# Substitutions in a minibinder against dTTP/UTP pyrophosphatase

The surface covered on this bacterial dTTP/UTP pyrophosphatase comprised a helix, an adjacent strand and nearby loops, with hydrophobic side chains bordered by charged ones. The starting design was a 64-residue minibinder. Every structure, and every gain, loss or lack of change described here, was estimated by computation rather than measured.

Target sequence: MNLNRKLILASNSPRRKELLGKLDVAFEVKLKDVPEDFPDSLRREQVAEYLANRKAEAYLDDLQDEIILTADTIVCLDDLVLNKPANNAEAHHMLQLLSGRMHTVFTGVCLLAKEKKVIFHDATQVYFKSLSEVEISYYVEHYRPYDKAGAYGAQEWMGMIAVERIEGSYFNVMGLPVHAVYQQLLMF

Starting binder: MALTKKQQKELVEFLKERGHDYTFDKDGILVPADPKKEPTKESREAAKEWYMLNPHILRKRKKQ

Predicted complex (target, then binder):
Amino acid sequence: MNLNRKLILASNSPRRKELLGKLDVAFEVKLKDVPEDFPDSLRREQVAEYLANRKAEAYLDDLQDEIILTADTIVCLDDLVLNKPANNAEAHHMLQLLSGRMHTVFTGVCLLAKEKKVIFHDATQVYFKSLSEVEISYYVEHYRPYDKAGAYGAQEWMGMIAVERIEGSYFNVMGLPVHAVYQQLLMF
Amino acid sequence: MALTKKQQKELVEFLKERGHDYTFDKDGILVPADPKKEPTKESREAAKEWYMLNPHILRKRKKQ
């Protein structure tokens, strides 16, 4: 893919950098601190899209010919939004909640240029086996999943032992729905 | 942010009213009061309901 414009990934996520890089597109990484709070009235995919858009808009006054790519990934257990756990106890509680049930991973994405904005999301259903307290304690203690919404990474030990079924993009669960990003970049 | 002692007490009472006898251990982890028992789907649903009444606990903003 040849964009004829500079693409900027506005994320510090190593997983997003790796995933975007595998599309064989050139990009640079830039970071800005942006608040991550959101209105209580937003639900599910609306949260992910809101946060992705808010991150992108922080760059609007800096743009010339670039395309900014932002993303935000959340885990939803029905309408309960799980962010990144603050500590061991919170990570443990999140995994107890996810145990033995389906949850949905949403990633909101914003592509922003001076003349155009595209906001979209992807949703993946993830089915967990029932987890023992020993399995939860082992994972949290050894993997320290404090940088991951829902307190787990699908590519890590927890994903390998717990994920029985996925309906949707696996890469969306990792943090970037690259199939949808590729499609939107083609149409941009 | 870990649950405050007040929040821990509220969650334990909420679960007990719904037939689930739980406690917090010394590390702040919610566990069945009977150490031989495992969490059930019904107890996890009840805990989820309490978090839905306190949605800001698990959706805290990330630090800079």
């Amino acid at each position: 893919m040849n964009l004829n414009r500079k693409l900027i990934l506005a994320s510090n996520s190593p997983r997003r950098k790796e995933l975007l890089g595998k599309l064989d597109v050139a990009f640079e990484v830039k970071l800005k601190d942006v608040p991550e709070d959101f209105p209580d009235s937003l639900r599910r995919e609306q949260v992910a899209e809101y946060l992705a858009n808010r991150k992108a808009e922080a760059y609007l006054d800096d743009l010339q010919d670039e395309i900014i790519l932002t993303a935000d990934t959340i885990v939803c257990l029905d309408d309960l939004v799980l962010n990144k756990p603050a500590n061991n106890a919170e990570a443990h509680h999140m995994l107890q909640l996810l145990s033995g049930r389906m949850h949905t991973v949403f990633t909101g994405v914003c592509l922003l240029a001076k003349e155009k904005k595209v906001i979209f999301h992807d949703a993946t259903q993830v089915y967990f086996k029932s987890l023992s307290e020993v399995e939860i304690s082992y994972y949290v203690e050894h993997y320290r999943p404090y940088d991951k919404a829902g307190a787990y990474g699908a590519q890590e030990w927890m994903g390998m032992i717990a994920v029985e079924r996925i309906e949707g993009s696996y890469f969306n669960v990792m943090g970037l729905p690259v199939h949808a990003v590729y499609q939107q970049l083609l149409m941009f | 942010m870990a649950l405050t002692k007040k929040q821990q007490k509220e969650l334990v009472e909420f679960l007990k009213e719904r037939g689930h006898d739980y406690t917090f251990d010394k590390d702040g982890i919610l566990v069945p009061a009977d150490p031989k028992k495992e969490p059930t789907k019904e107890s996890r649903e009840a805990a989820k309901e309490w978090y839905m009444l306190n949605p800001h606990i698990l959706r805290k903003r990330k630090k800079q």

Each trial modified the running best and was compared with it.

## 1. Leu11 to Met

Changing Leu11 to Met, in the binder's first helix, ranked better, and the design became the running best. Neither side chain made steady contact with the target, and binder Arg44 stopped packing against target Ser99. The contacts did not explain the gain.

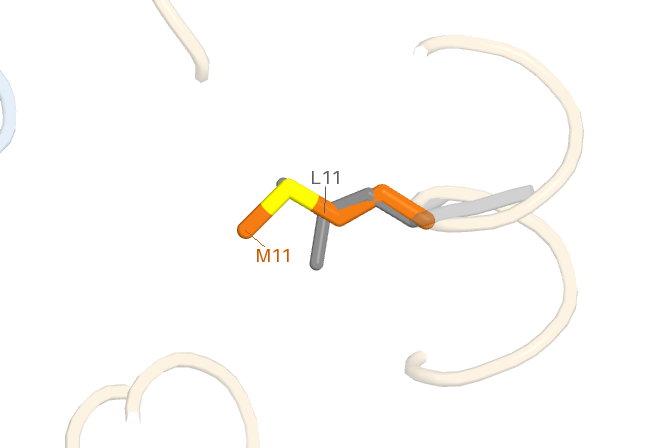
Leu11 to Met, with the old side chain gray and the new one orange; target residues, blue in the close-ups, are too distant to appear here. The close-ups each come from a single predicted structure, whose polar contacts are dashed; the text goes by what most predictions agree on, which may be fewer bonds.

## 2. Gly28 to Glu

Gly28 to Glu, in the binder's second strand, ranked about the same and was not kept. Like glycine, glutamate only grazed target Ala89 and His93, so the added charge apparently found no partner.

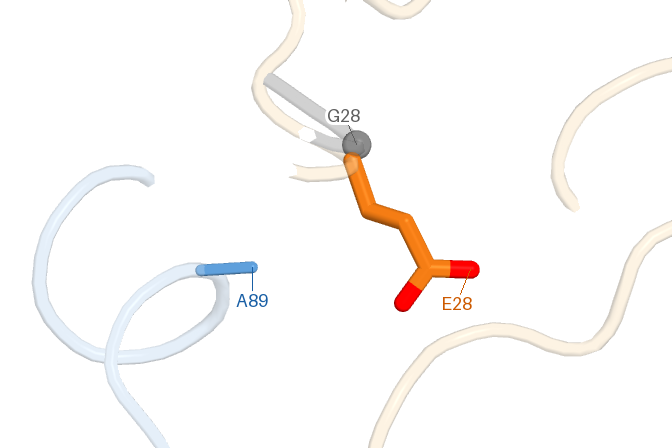
Gly28 to Glu beside target Ala89.

## 3. Ile57 to Phe

Ile57 to Phe, in the binder's third helix, scored far below the running best and was discarded. Isoleucine had only brushed target Glu90, yet with phenylalanine the binder could not be placed confidently. The site may lack room for a ring.

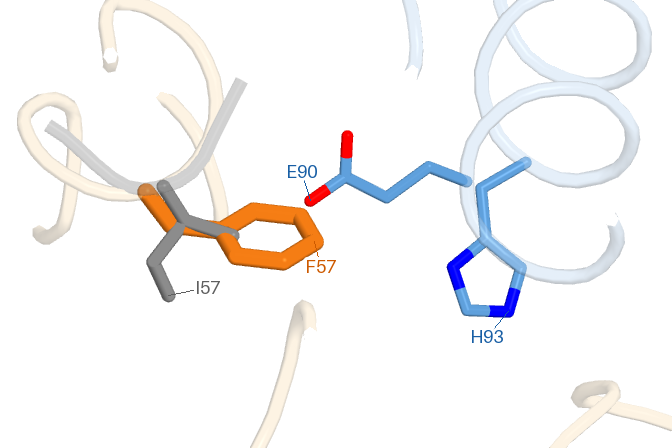
Ile57 to Phe near target Glu90 and His93.

## 4. Ile29 to Met

The substitution of Ile29 to Met, in the second strand, ranked worse and was dropped. Both residues rested against target Ala89 and His92, while binder His56 lost its hydrogen bond to target Asp40. Branched isoleucine may support the strand better than flexible methionine.

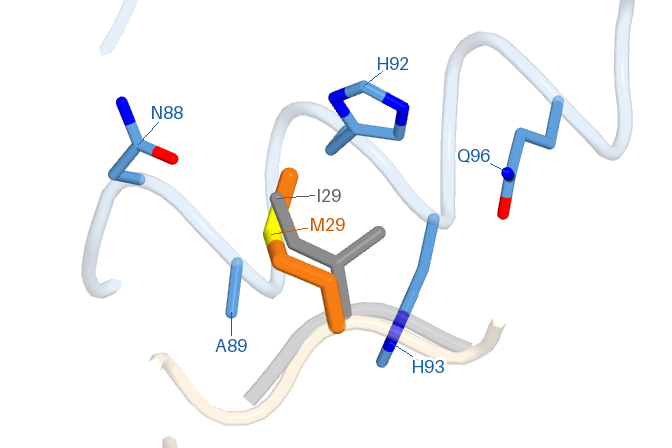
Ile29 to Met near target Ala89, His92 and His93.

## 5. Glu45 to Gln

Glu45 to Gln, in the second helix, scored level with the running best, which was retained. A salt bridge to target Arg101 became a hydrogen bond, suggesting that a neutral polar partner served this arginine about as well as a charged one.

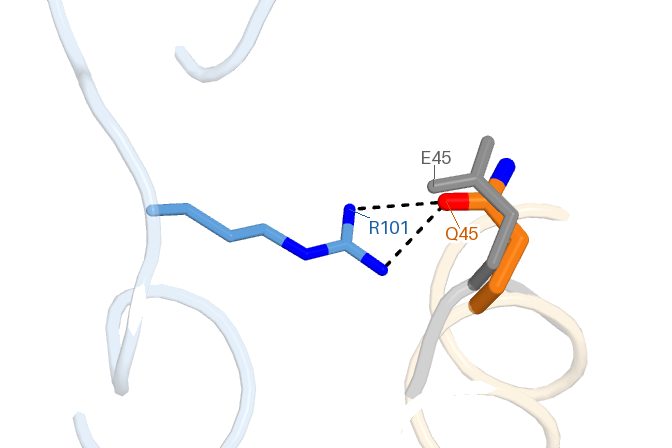
Glu45 to Gln opposite target Arg101.

## 6. Arg44 to Ile and Ile57 to Val

Together, Arg44 to Ile in the second helix and Ile57 to Val in the third ranked worse, and neither was kept. Arginine had hydrogen-bonded to target Ser99, which isoleucine could not do; it packed against target Gln96 instead. Valine, like its predecessor, hardly reached target Glu90. The lost bond was a plausible cause, but the two effects could not be separated.

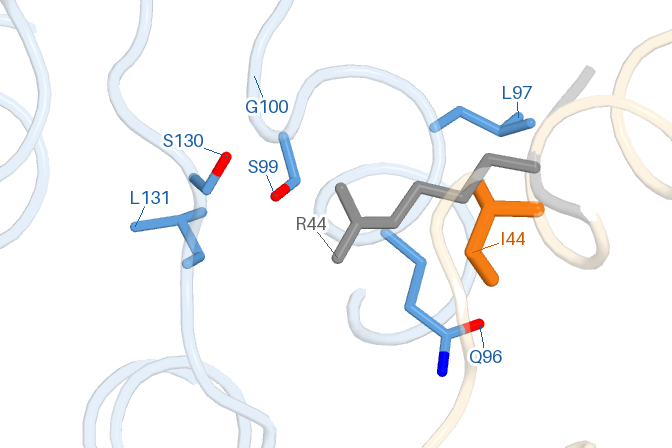
Arg44 to Ile near target Gln96, Ser99 and Leu131.

## 7. His56 to Gln

His56 to Gln, in the third helix, left the ranking essentially unchanged and was not adopted. The hydrogen bond to target Asp40 disappeared, as did a backbone bond between binder Lys62 and target Glu36. Binder Arg44 gained packing and a hydrogen bond with target Gln96, possibly offsetting those losses.

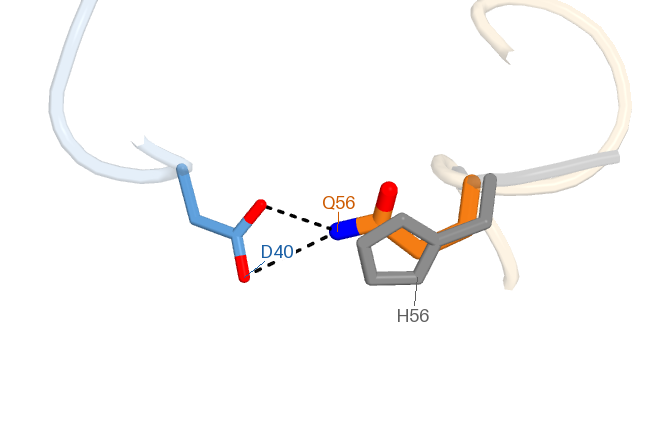
His56 to Gln near target Asp40.

## 8. Leu30 to Ala

Leu30 to Ala, in the second strand, scored above the running best and replaced it. The backbone at this position kept its hydrogen bond to target His93 but lost the one to Gln96. Binder Tyr51, Met52 and His56 also lost contacts with target Leu80, Asp79 and Asp40, respectively. These losses left the gain unexplained, although a position that bonds through its backbone may not need a large side chain.

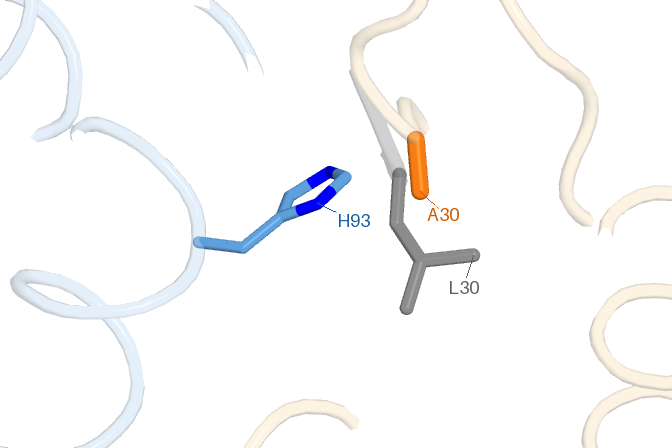
Leu30 to Ala beside target His93.

## 9. Lys37 to Leu and Leu58 to Phe

With Lys37 to Leu in a loop and Leu58 to Phe in the third helix, the design was expected to be a stronger binder, and both were carried forward. Position 37 had no steady target contact in either form. Phenylalanine preserved leucine's packing on target Leu82, Glu90 and Met94 and its backbone bond with Asn83, while also reaching Leu80 and Leu97.

Elsewhere, binder Glu38 gained contacts with target Ser132 and Glu133, and binder Ala30 bonded to target Gln96, while binder Arg44 lost bonds to target Ser99, Leu131 and Glu133. Fuller coverage of the hydrophobic patch may have helped, but neither substitution was tested alone.

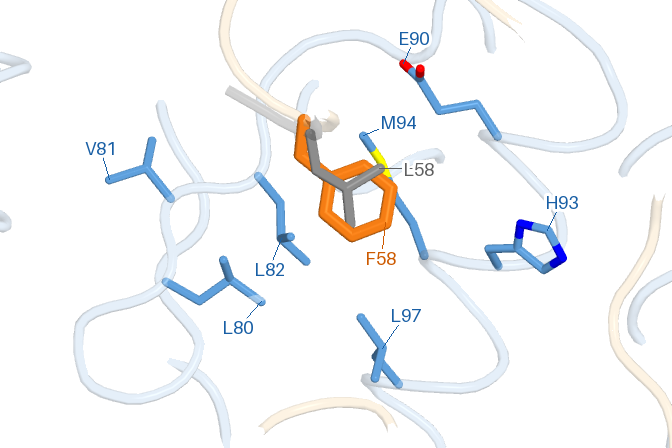
Leu58 to Phe among target Leu80, Leu82, Met94 and Leu97.

## 10. Arg44 to Gln

Arg44 to Gln, in the second helix, was expected to give a weaker binder and was set aside. Arginine had packed on target Gln96 and Ser99 and bonded to the Ser99 backbone; glutamine lost that packing and bonded to the Gln96 backbone instead. Binder Arg59 also lost its salt bridge to target Asp40. Taken with the isoleucine variant, this suggested that the site favored arginine's reach and charge.

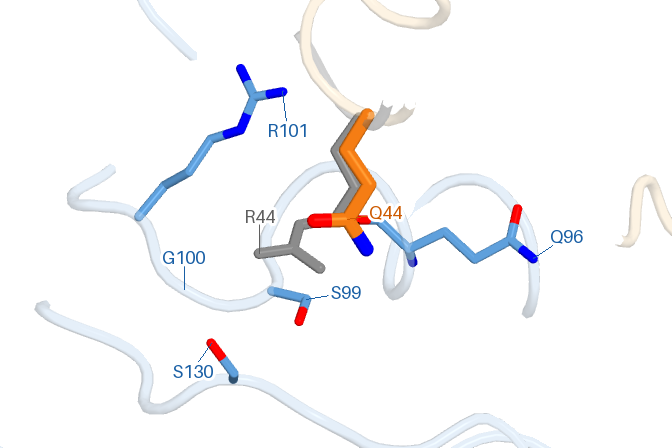
Arg44 to Gln near target Gln96, Ser99 and Arg101.

## 11. Glu38 to Trp

Glu38 to Trp, in the loop before the second helix, ranked far worse and was rejected. Despite the like charge of target Glu133, glutamate had packed against it and Ser132 and accepted a hydrogen bond from the Glu133 backbone. Tryptophan kept only the packing on Glu133, and binder Arg44 shifted its bonds. The indole probably could not replace glutamate as an acceptor.

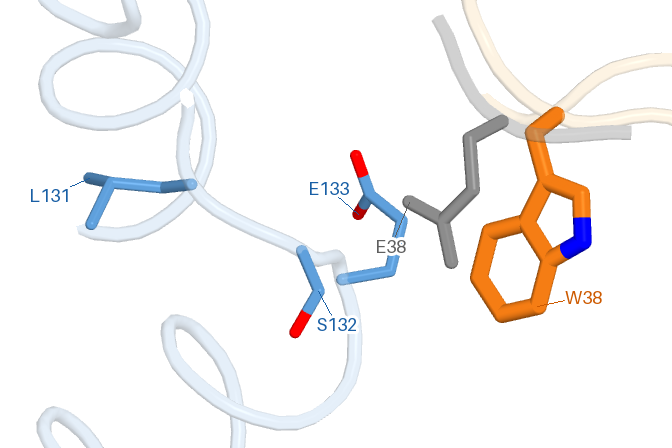
Glu38 to Trp near target Leu131, Ser132 and Glu133.

## 12. Glu38 to Val

At the same loop position, Glu38 to Val scored far below the running best, so glutamate stayed. Valine held no steady contact with the target. Since a large and a small hydrophobic residue both fared badly, the loss of polar character seemed a likelier cause than size alone.

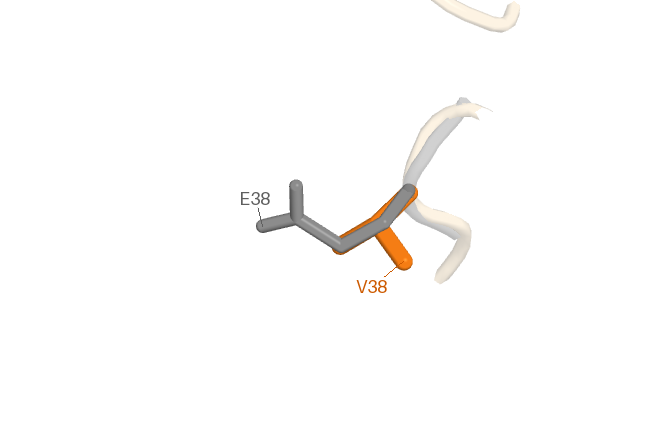
Glu38 to Val, with the old binder laid onto the new pose and no target residue near enough to draw.

## 13. Phe58 to Ile

Phe58 to Ile, in the third helix, ranked far worse and was abandoned. Phenylalanine had spanned target Leu80, Leu82, Met94 and Leu97, whereas the isoleucine design had no reliable predicted placement. Leucine had been accommodated earlier, so branching close to the backbone may have suited the helix or the patch poorly.

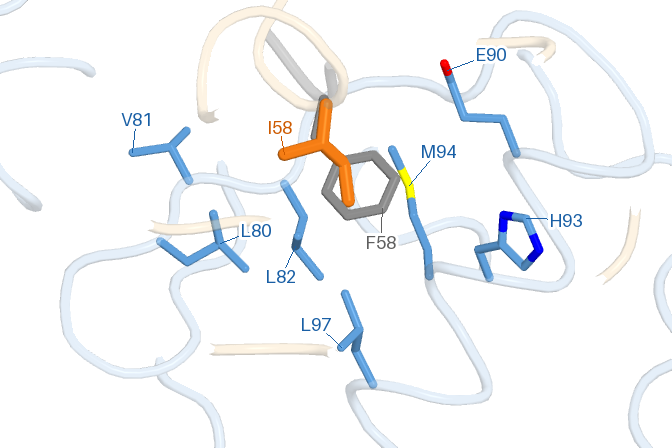
Phe58 to Ile among target Leu80, Leu82, Met94 and Leu97.

## 14. Leu3 to Phe

Leu3 to Phe, near the binder's N-terminus, scored below the running best and was not retained. The ring packed on target His93, which leucine had scarcely touched, and binder Lys48 reached target Leu97. However, binder Tyr51 lost its hydrogen bond to His93, so the new packing may have displaced a more useful interaction.

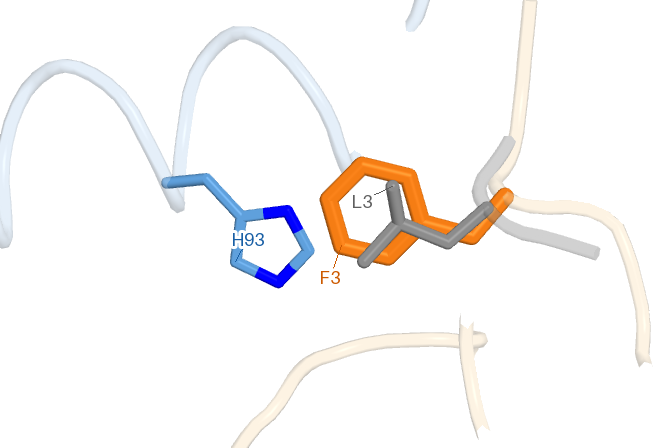
Leu3 to Phe against target His93.

## 15. Ala47 to Leu

Ala47 to Leu, in the second helix, was expected to be a stronger binder and became the running best. Alanine had made only marginal contact with target Leu97; leucine packed on both Gln96 and Leu97, probably filling spare space. Binder Arg44 regained its bonds to target Ser99, Leu131 and Glu133. Meanwhile, binder Ala30 lost its bond to target Gln96, and binder Glu38 lost its Ser132 packing and Glu133 backbone bond.

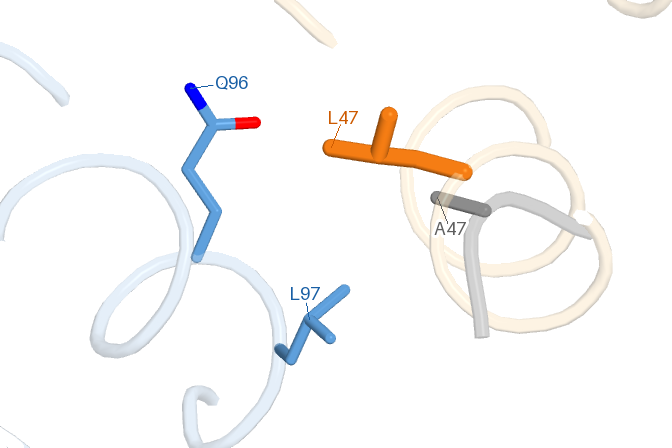
Ala47 to Leu against target Gln96 and Leu97.

## 16. Tyr51 to Trp

Tyr51 to Trp, in the second helix, ranked worse and was not kept. Both rings packed on target His93 and Leu97, but only tyrosine hydrogen-bonded to His93. Despite some new contacts elsewhere, binder Arg44 lost bonds to target Ser99 and Glu133, and binder Leu47 lost contact with target Gln96. The larger ring may have disturbed its neighbors.

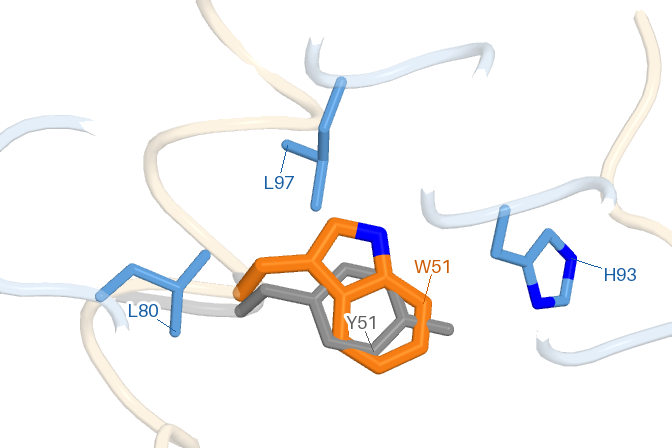
Tyr51 to Trp near target Leu80, His93 and Leu97.

## The final design and the target's preferences

The overall best came from trial 15 and combined Leu11 to Met, Leu30 to Ala, Lys37 to Leu, Ala47 to Leu and Leu58 to Phe. It ranked far better than the start, with a confidently predicted interface.

Final binder: MALTKKQQKEMVEFLKERGHDYTFDKDGIAVPADPKLEPTKESREALKEWYMLNPHIFRKRKKQ

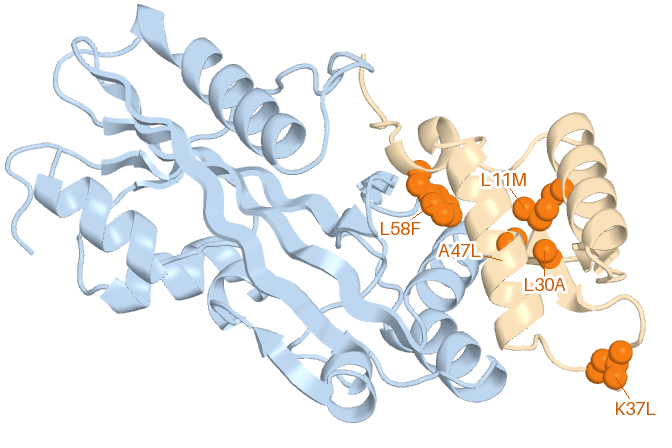
The final complex, with the target pale blue, the binder pale orange and side chains differing from the start as orange spheres.

The predictions favored hydrophobic coverage of the target's helix and strand: binder Phe58 on Leu82 and Met94, Leu47 on Gln96 and Leu97, and Ile29 on Ala89 and His92. Target His93 was best served by the ring and hydroxyl of binder Tyr51, with Ala30 contributing a backbone bond.

Around this center, they favored a long, positive Arg44 reaching target Ser99 and Glu133, and either Glu or Gln at binder position 45 facing target Arg101. Glutamate was preferred at binder position 38, although its final contacts did not show why. Binder Lys48 and Arg61, never varied, formed salt bridges with target Asp78 and with Glu36 and Asp72, respectively.

The predictions disfavored hydrophobic residues at binder position 38, Phe at 57 and Ile at 58 most strongly. They also argued against shorter, neutral residues at 44, Met at 29, and bulky rings at 3 or 51 that cost the hydrogen bond to target His93.